# Mutating a nanobody against a Clostridium acetyltransferase

The target is [ribosomal protein bS18]-alanine N-acetyltransferase from Clostridium: MNVHVSIMDENDIDDVLEISNLSFSSPWSRLSYEQELNNTLAKYFVAKIDNKVVGFIGTWIIVDESHITNVAVHPNYRKLGIGSKLIESMLSYCNEKNCTAYTLEVRESNKAAISVYEKHGFIIDGIRKEYYQDNKENALLMWLRIN

The starting nanobody, numbered sequentially along its chain, is: QVQLVESGGGLVQAGGSLRLSCAASGRYFFRFPMGWYRQAPGKQRELVAAINPLGGPEYGDFVKGRFTISRGNAKNTVYLQMNSLSVEDTAVYYCAASPGFGPDANPGSEGFWDYWGQGTQVTVSS

Computed backbone of the complex, before any changes:
């Protein structure tokens, strides 16, 4: 199974919206993703199998920090290493842009995602209480710092 | 470092209007979620309004269409237009900012916000 990661463009939005609607309780709108593609600070990547988007990751690069906004893999494609390939591609791109720190929020209950982030060197650095709107779940604040 | 400075507070009669401003230091701050919280004496801080970088506003239930949040990106400033003020709106109003956001995030939670201003007093007289 060949997974190809590339920079997201407007032709990917329909598939990204499908994955977003399956992954988030309060998904962003089509307009929001269109605006992200036109945002010079934002960079989005899609993972594809047979020309279908099966996952995506997005970040904002602010000076030398990457603030990850979205990470999702289509439920039917979990546990195939797609999340890791997305992270690797985002890290490679941002490292070329001289990013030295990366941060994200993740549901405290999302053990699978936390494990993937830890494998890439992210460390739990704090808790944002009641961060998630749907169930008031805490977010773990995770950081990866490159010295 | 990010600094947030509120202005525009003061004394106003019930039914009146005020416009609060929050100036942010740093040229990327217009790219962050911004919000207004308030705290009346003896009460917990509560969300008044939030605006994400994509322009989507969110309001506390008590606002009921009376307040409008907006951003002036060229000046790194967020505004709160407050109309039809009542005595219950008397509080210290705080500007807040967060360096990141994503789907499912809850700007009604204080844990969402990393940076806070010192606050500006709004007093509504009957």
């Amino acid at each position: 199974m060949n997974v190809h990661v590339s920079i997201m463009d407007e032709n990917d939005i329909d598939d990204v919206l499908e994955i977003s609607n399956l992954s988030f309780s309060s998904p962003w709108s089509r307009l929001s993703y269109e605006q992200e593609l036109n945002n010079t600070l934002a960079k989005y990547f899609v993972a594809k199998i047979d020309n279908k988007v099966v996952g995506f990751i997005g970040t904002w690069i602010i000076v030398d920090e990457s603030h990850i906004t979205n990470v999702a893999v289509h439920p039917n494609y979990r546990k195939l290493g797609i999340g890791s390939k997305l992270i690797e591609s985002m890290l490679s791109y941002c490292n070329e842009k001289n990013c030295t720190a990366y941060t994200l929020e993740v549901r405290e209950s999302n053990k699978a995602a936390i494990s993937v982030y830890e494998k890439h060197g992210f460390i739990i650095d704090g808790i944002r209480k009641e961060y998630y709107q749907d169930n008031k779940e805490n977010a773990l604040l995770m950081w990866l710092r490159i010295n | 470092q990010v600094q947030l400075v509120e202005s525009g507070g003061g004394l106003v009669q019930a039914g009146g209007s005020l416009r609060l401003s929050c100036a942010a230091s740093g040229r990327y701050f217009f790219r962050f979620p911004m919000g207004w919280y308030r705290q009346a004496p003896g009460k917990q801080r509560e969300l008044v309004a939030a605006i994400n970088p994509l322009g989507g506003p969110e309001y506390g239930d008590f606002v009921k269409g009376r307040f409008t949040i907006s951003r002036g990106n060229a000046k790194n400033t967020v505004y709160l237009q407050m109309n039809s003020l009542s005595v219950e709106d008397t509080a210290v109003y705080y500007c807040a900012a967060s360096p990141g956001f994503g789907p499912d995030a809850n700007p009604g939670s204080e844990g969402f916000w990393d940076y806070w201003g010192q606050g500006t007093q709004v007093t509504v007289s009957s």

All structures and binding changes described here are computational predictions, not measurements.

Round 1. The nanobody receives Gly102→Phe/Ser109→Phe in its CDR3 loop. Gly102 grazes the target's Trp28, Thr69 and Tyr131, while Ser109 hydrogen-bonds to the backbone of target Lys129 and rests against Glu130. With these mutations, predicted association with the target deteriorates sharply. No reliable bound structure emerges, so contacts cannot explain the loss, though one or both rings may be too large for the space. The starting sequence remains the working design.

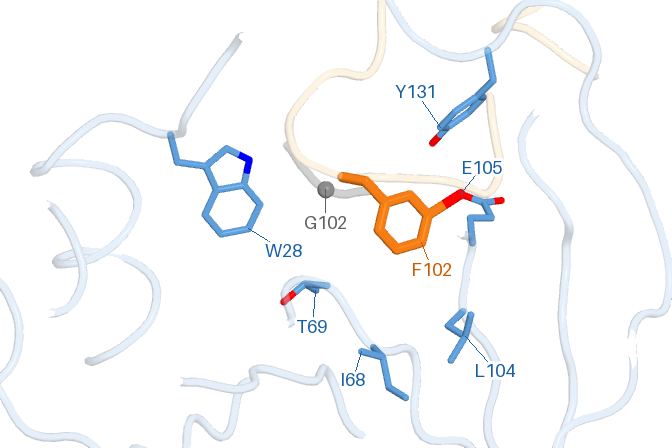
Gly102→Phe near target Trp28, Thr69 and Tyr131, with the old side chain gray, the new one orange and target residues blue. In every panel, a dashed line is a polar contact in that particular model; the text goes by what most predictions agree on, which may be fewer bonds.

Round 2. Leu54→Phe changes a CDR2 residue that lies against the target's Trp28, Ser32 and Gln35. As modeled, the mutation appears to enhance binding, and it joins the working design. Phe54 keeps those neighbors and also reaches target Glu36. The broad ring probably covers the helix bearing Ser32, Gln35 and Glu36 more fully than leucine does.

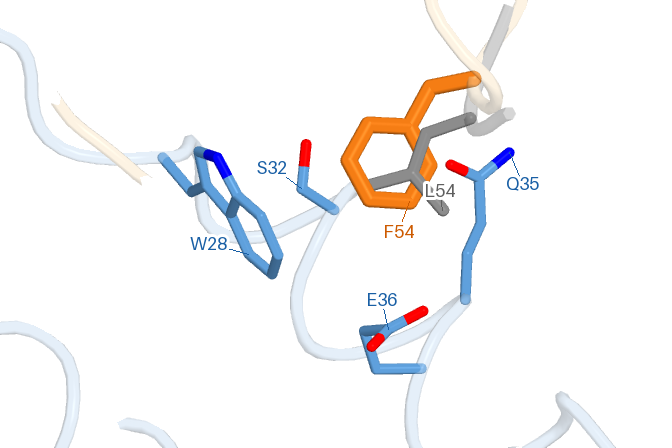
Leu54→Phe beside target Trp28, Ser32, Gln35 and Glu36.

Round 3. Pro103→Met/Asp104→Ala alters the middle of CDR3. Pro103 nestles against target Phe24, Trp28 and Asn70. Asp104 forms a salt bridge with target Arg107, hydrogen-bonds to the backbones of Ser25, Ser26 and Gln133, and touches Phe24 and Tyr132. Engineered into the working design, the pair is predicted to loosen binding greatly and is dropped. The variant cannot be placed on the target with confidence. Losing proline's rigidity or aspartate's charge could each contribute.

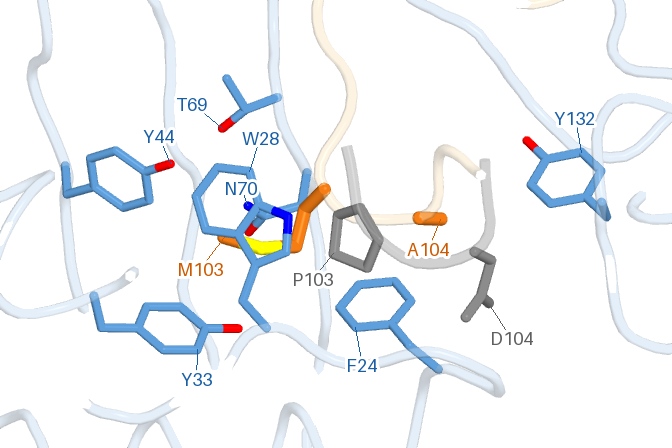
Pro103→Met/Asp104→Ala among target Phe24, Trp28, Asn70 and Tyr132.

Round 4. Pro99→Arg/Gly100→Asn falls earlier in CDR3, where Pro99 brushes target His67 and Gly100 has no steady partner. On this prediction, the pair would make binding stronger, and both mutations are carried forward. Arg99 forms a salt bridge with target Glu65, lies against His67 and Trp143, and hydrogen-bonds to His67 through its backbone. Asn100 hydrogen-bonds to target His67 and Glu105, and the backbone of nanobody Phe112 gains a bond to target Arg128. Positive charge and hydrogen-bond donors plausibly suit these glutamate-bearing strands, although neither mutation is tested alone.

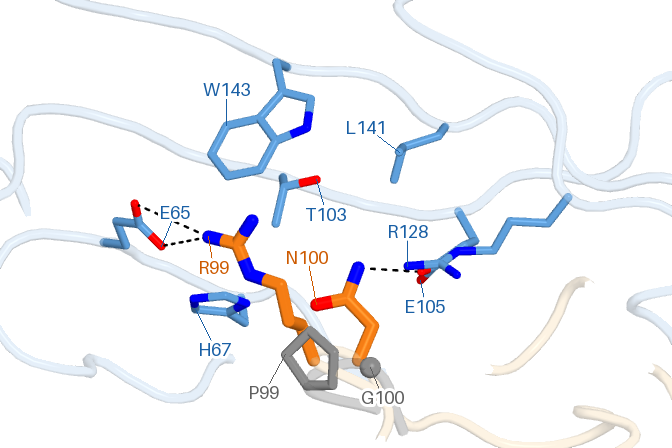
Pro99→Arg/Gly100→Asn with target Glu65, His67, Glu105 and Trp143.

Round 5. Tyr28→Phe removes the hydroxyl from a CDR1 residue resting on target Ile62 and Val63. Relative to the working design, predicted affinity is neither clearly raised nor lowered, so tyrosine stays. Phe28 touches only Val63, while nanobody Arg99 and Phe101 lose contact with target Trp143 and Trp60, respectively. The hydroxyl seems to matter little on this hydrophobic patch.

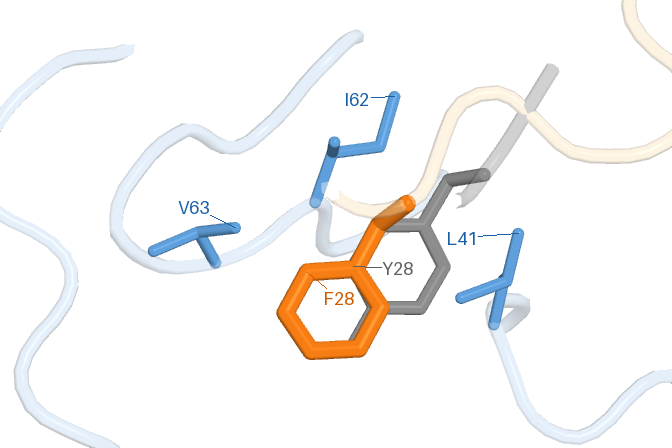
Tyr28→Phe next to target Leu41, Ile62 and Val63.

Round 6. Ala105→Leu/Gly111→Glu enlarges two CDR3 residues. Ala105 touches target Tyr131, and the Gly111 backbone hydrogen-bonds to target Arg128. In this nanobody, the pair greatly reduces computed binding and is set aside. Leu105 adds contact with target Tyr132, and Glu111 keeps the backbone bond while pressing against Arg128 and Lys129. However, nanobody Arg99 and Asn100 lose their hydrogen bonds to target His67, suggesting that the added bulk shifts the loop.

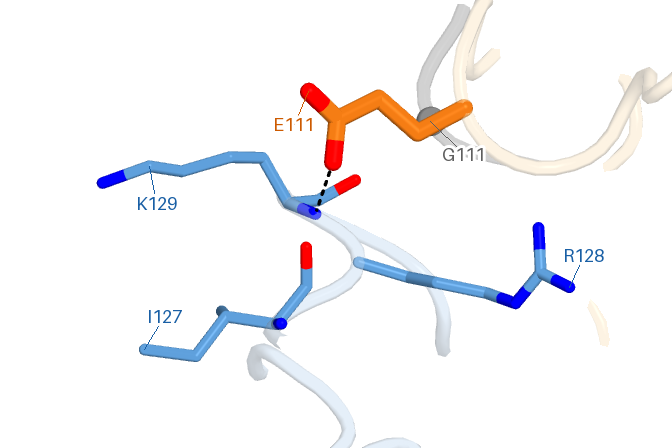
Gly111→Glu alongside target Ile127, Arg128 and Lys129.

Round 7. Gly111→Leu changes the same glycine alone, with its backbone bond to target Arg128. With leucine here, modeled association deteriorates severely, and glycine is retained. Leu111 preserves the bond and leans on target Arg128 and Lys129. Meanwhile, nanobody Phe112 loses its own bond to Arg128, Ser109 leaves target Glu130, and Asp104 gives up a hydrogen bond to target Ser25. The loop probably depends on glycine's small size or its unusual range of backbone angles.

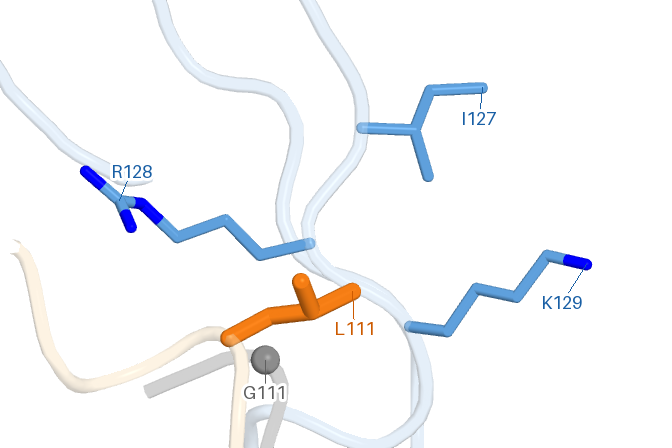
Gly111→Leu alongside target Ile127, Arg128 and Lys129.

Round 8. Asn100→Tyr replaces the CDR3 residue that hydrogen-bonds to target His67 and Glu105. The modeled change appears to impair binding heavily and is not kept. Tyr100 touches target Thr103, Glu105, Arg128 and Leu141, but asparagine's hydrogen bonds vanish, as does the bond from nanobody Arg99 to His67. A large ring seems a poor exchange for compact polar contacts here.

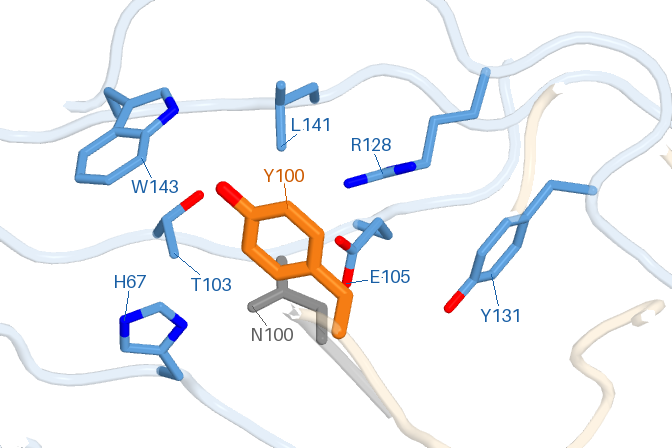
Asn100→Tyr amid target His67, Thr103, Glu105, Arg128 and Leu141.

Round 9. Phe101→Asn/Gly111→Ser changes a CDR3 ring lying against target Trp28 and Trp60, along with the glycine bonded to target Arg128. Built into the working design, the pair loosens predicted binding and is discarded. Asn101 touches only Trp60. Ser111 adds a hydrogen bond to the backbone of target Lys129, but the nanobody's bonds to target His67 disappear. Reduced aromatic packing, the loss of glycine, or both may be responsible.

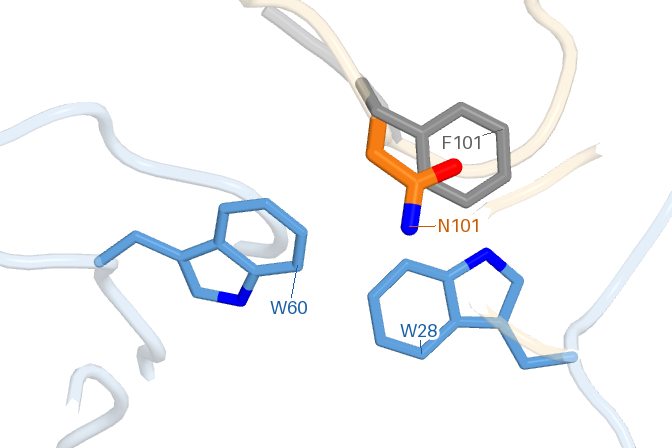
Phe101→Asn with target Trp28 and Trp60.

Round 10. Asp104→Gly/Phe112→Leu also lies in CDR3. Asp104 engages target Arg107 and the loop from Phe24 to Ser26, while Phe112 rests on target Tyr131 and bonds to Arg128 through its backbone. By this prediction, binding would be much weaker, so neither mutation stays. Gly104 retains only a backbone bond to target Gln133, whereas Leu112 keeps phenylalanine's partners. That points toward the missing aspartate, though the smaller side chain at 112 may also carry a cost.

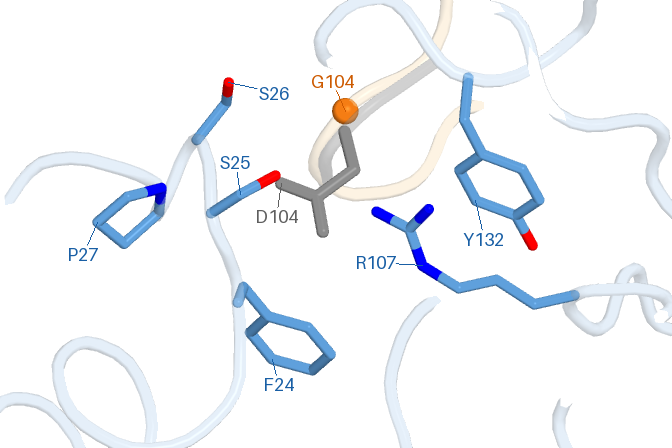
Asp104→Gly near target Phe24, Ser25, Ser26 and Arg107.

Round 11. Consider Ala105→Leu/Ser109→Ala. Ala105 contacts target Tyr131, and Ser109 hydrogen-bonds to the backbones of target Lys129 and Glu130. Expected affinity is lowered relative to the working design, which stands. Leu105 again reaches target Tyr132, but nanobody Asp104 loses contact with that ring. Ala109 still touches Glu130, without the hydrogen bonds. The missing hydroxyl is a plausible cause, although crowding by leucine cannot be excluded.

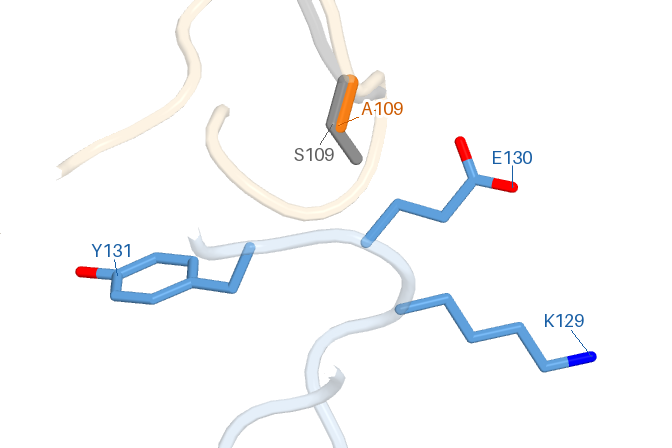
Ser109→Ala beside target Lys129, Glu130 and Tyr131.

Round 12. Gly102→Trp/Ser109→Tyr revisits the glycine that skims target Trp28, Thr69 and Tyr131 and the serine bonded to target Lys129 and Glu130. In this nanobody, the mutations reduce predicted binding drastically and are left out. There is no trustworthy complex to inspect. As in round 1, aromatic bulk seems unwelcome at one or both positions.

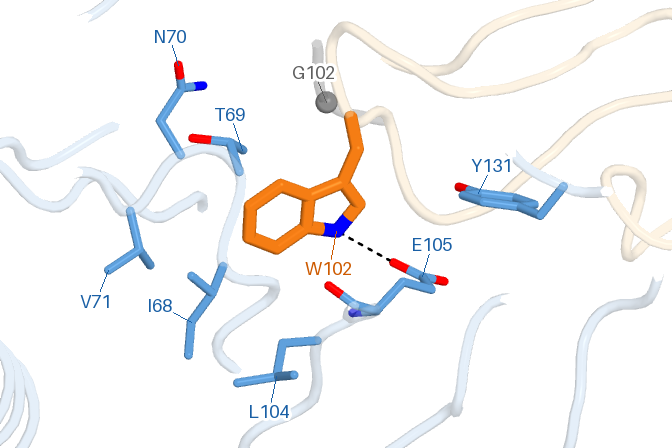
Gly102→Trp among target Thr69, Asn70, Glu105 and Tyr131.

Round 13. Arg31→Tyr/Ala105→Asn spans CDR1 and CDR3. In the working design, Arg31 makes only glancing contact with target Asn39 and Trp60, and Ala105 sits against target Tyr131. With this pair, computed association seems to hold, and the working design is unchanged. Tyr31 settles on target Leu41 and Trp60, Asn105 still touches Tyr131, and nanobody Phe32 meets target His67. Both positions appear tolerant, unless opposing effects cancel.

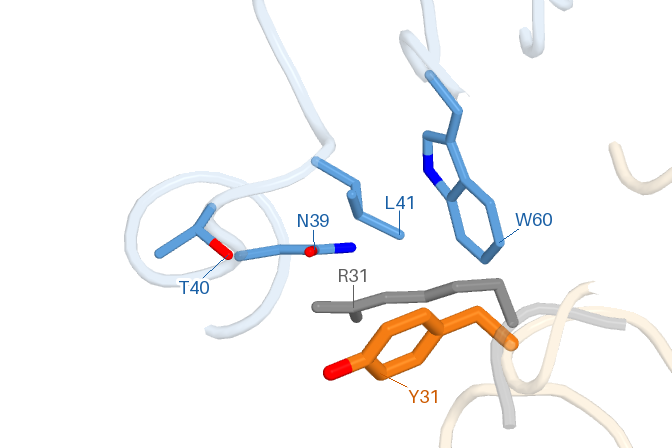
Arg31→Tyr near target Asn39, Leu41 and Trp60.

Round 14. Phe112→Val alters just the CDR3 residue whose ring meets target Tyr131 and whose backbone bonds to Arg128. In the model, it appears to impair binding severely, so phenylalanine stays. Val112 still touches Tyr131 but loses the bond. CDR1 contacts also rearrange: nanobody Tyr28 leaves target Ile62 and Val63, Phe29 meets target Leu41 and Ile62, and Arg27 pairs with target Asp64. Short, branched valine may fail to support CDR3 as the ring does, changing how the nanobody sits.

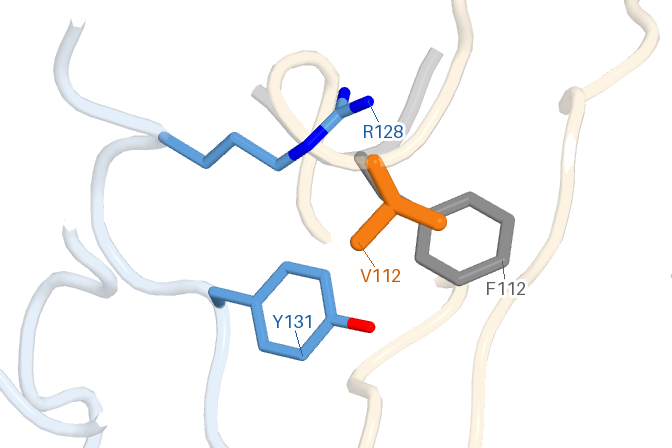
Phe112→Val with target Arg128 and Tyr131.

Round 15. Gly102→Arg/Asp104→Ala replaces the glycine lightly touching target Thr69 and the aspartate paired with target Arg107. Introduced into the working design, the pair is expected to loosen binding greatly and is dropped. Arg102 hydrogen-bonds to the backbones of target Thr69 and Glu105, but Ala104 loses the salt bridge and the bonds to target Ser25 and Ser26. Every variant lacking Asp104 has fared badly, which suggests that its carboxylate matters, though a second mutation is always present.

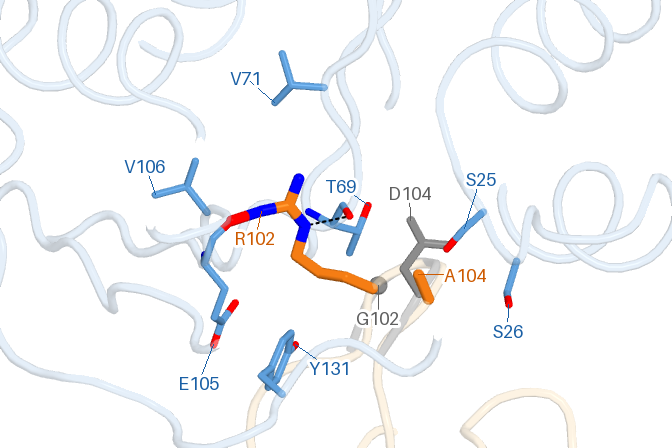
Gly102→Arg/Asp104→Ala near target Ser25, Ser26, Thr69 and Glu105.

Round 16. Phe54→Met/Glu58→Arg lies in CDR2. Phe54 covers target Trp28, Ser32, Gln35 and Glu36, and Glu58 hydrogen-bonds to target Gln133. Compared with the working design, predicted affinity is lowered, and the pair is not adopted. Arg58 still bonds to Gln133, but Met54 loses Trp28 and Gln35, and nanobody Phe112 loses its bond to target Arg128. A preference for the ring at 54 would agree with round 2, although the charge reversal may contribute.

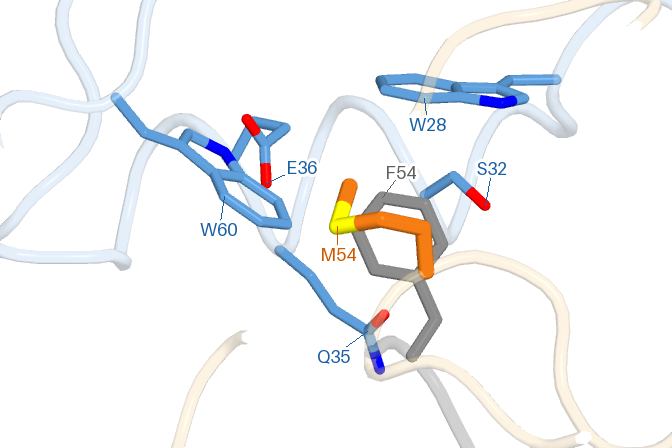
Phe54→Met beside target Trp28, Ser32, Gln35 and Glu36.

Round 17. Phe54→Leu/Phe112→Lys restores the original residue against the target's helix and puts a charge where the nanobody meets target Tyr131. On this prediction, binding would be far weaker, and both phenylalanines remain. No dependable binding geometry is found. Since the starting design forms an interface with Leu54, lysine at 112 is the likelier main cause, in keeping with round 14.

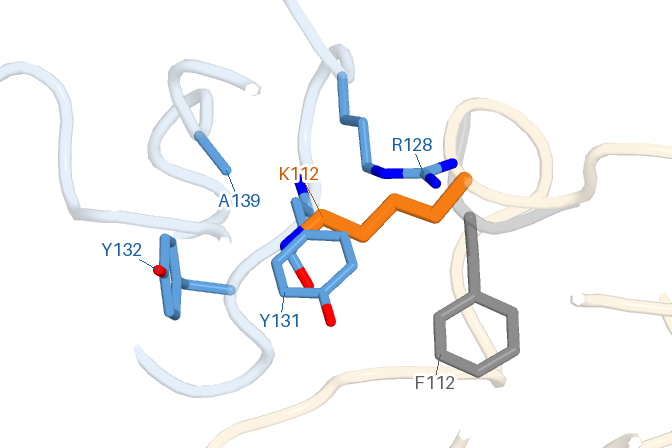
Phe112→Lys, laid onto the earlier design's pose, with target Arg128, Tyr131 and Tyr132.

Round 18. Asn100→Ser/Ala105→Val shortens the CDR3 residue bonded to target His67 and Glu105 and enlarges the one touching target Tyr131. In this nanobody, the pair boosts predicted binding and enters the working design. Ser100 hydrogen-bonds to Glu105 and Tyr131, and both new residues lie against the Tyr131 ring. The nanobody gives up its bonds to target His67 and its contact with Trp143, so these appear dispensable. A closer fit around Tyr131 may explain the gain, but the credit cannot be divided between the mutations.

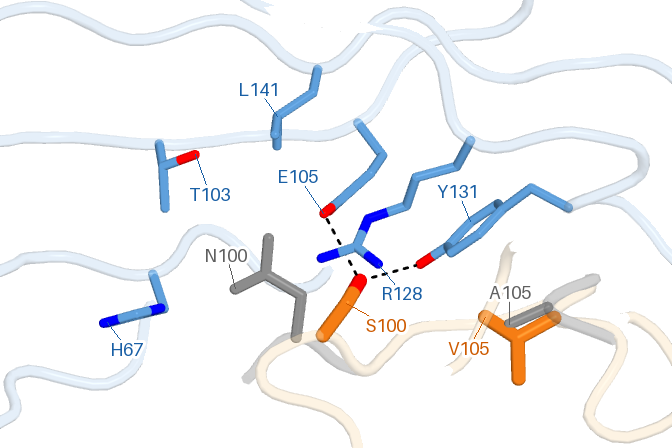
Asn100→Ser/Ala105→Val with target His67, Glu105 and Tyr131.

The best design overall carries Leu54→Phe/Pro99→Arg/Gly100→Ser/Ala105→Val. It is predicted to bind far better than the start, and its interface is modeled with confidence.

Its sequence is: QVQLVESGGGLVQAGGSLRLSCAASGRYFFRFPMGWYRQAPGKQRELVAAINPFGGPEYGDFVKGRFTISRGNAKNTVYLQMNSLSVEDTAVYYCAASRSFGPDVNPGSEGFWDYWGQGTQVTVSS

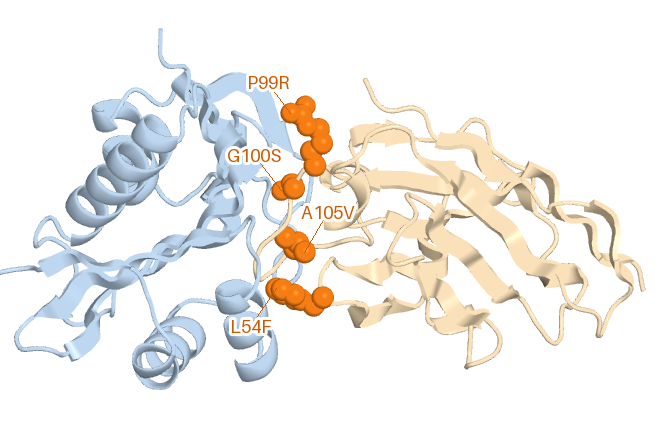
The whole final complex, with the target pale blue, the nanobody pale orange and side chains that differ from the start as orange spheres.

The predictions favor a binder whose CDR3 carries most of the interface, with charges matched to the target. Nanobody Arg99 pairs with target Glu65, Asp114 with target Arg128, and Asp104 with target Arg107 and the Ser25 and Ser26 backbone. Around target Tyr131, they favor a small polar residue at nanobody position 100, a modest side chain such as valine at 105, and phenylalanine at 112. Nanobody Asn106, Ser109 and Gly111 hold the same target loop through hydrogen bonds.

Hydrophobic packing supplies much of the rest. The favored design gathers Phe54, Phe101 and Pro103 around target Trp28, with Phe54 also covering the adjacent helix. CDR1 positions 28 and 31 look more forgiving.

The predictions argue most directly against bulk at nanobody positions 100 and 111 and against shrinking Phe112. Paired mutations also caution against removing Asp104, Phe101 or the Ser109 hydroxyl, and against large residues at 102 or 109. Several larger side chains gain local contacts while predicted binding falls, so an added contact seems worthwhile only when the rest of CDR3 still fits the target.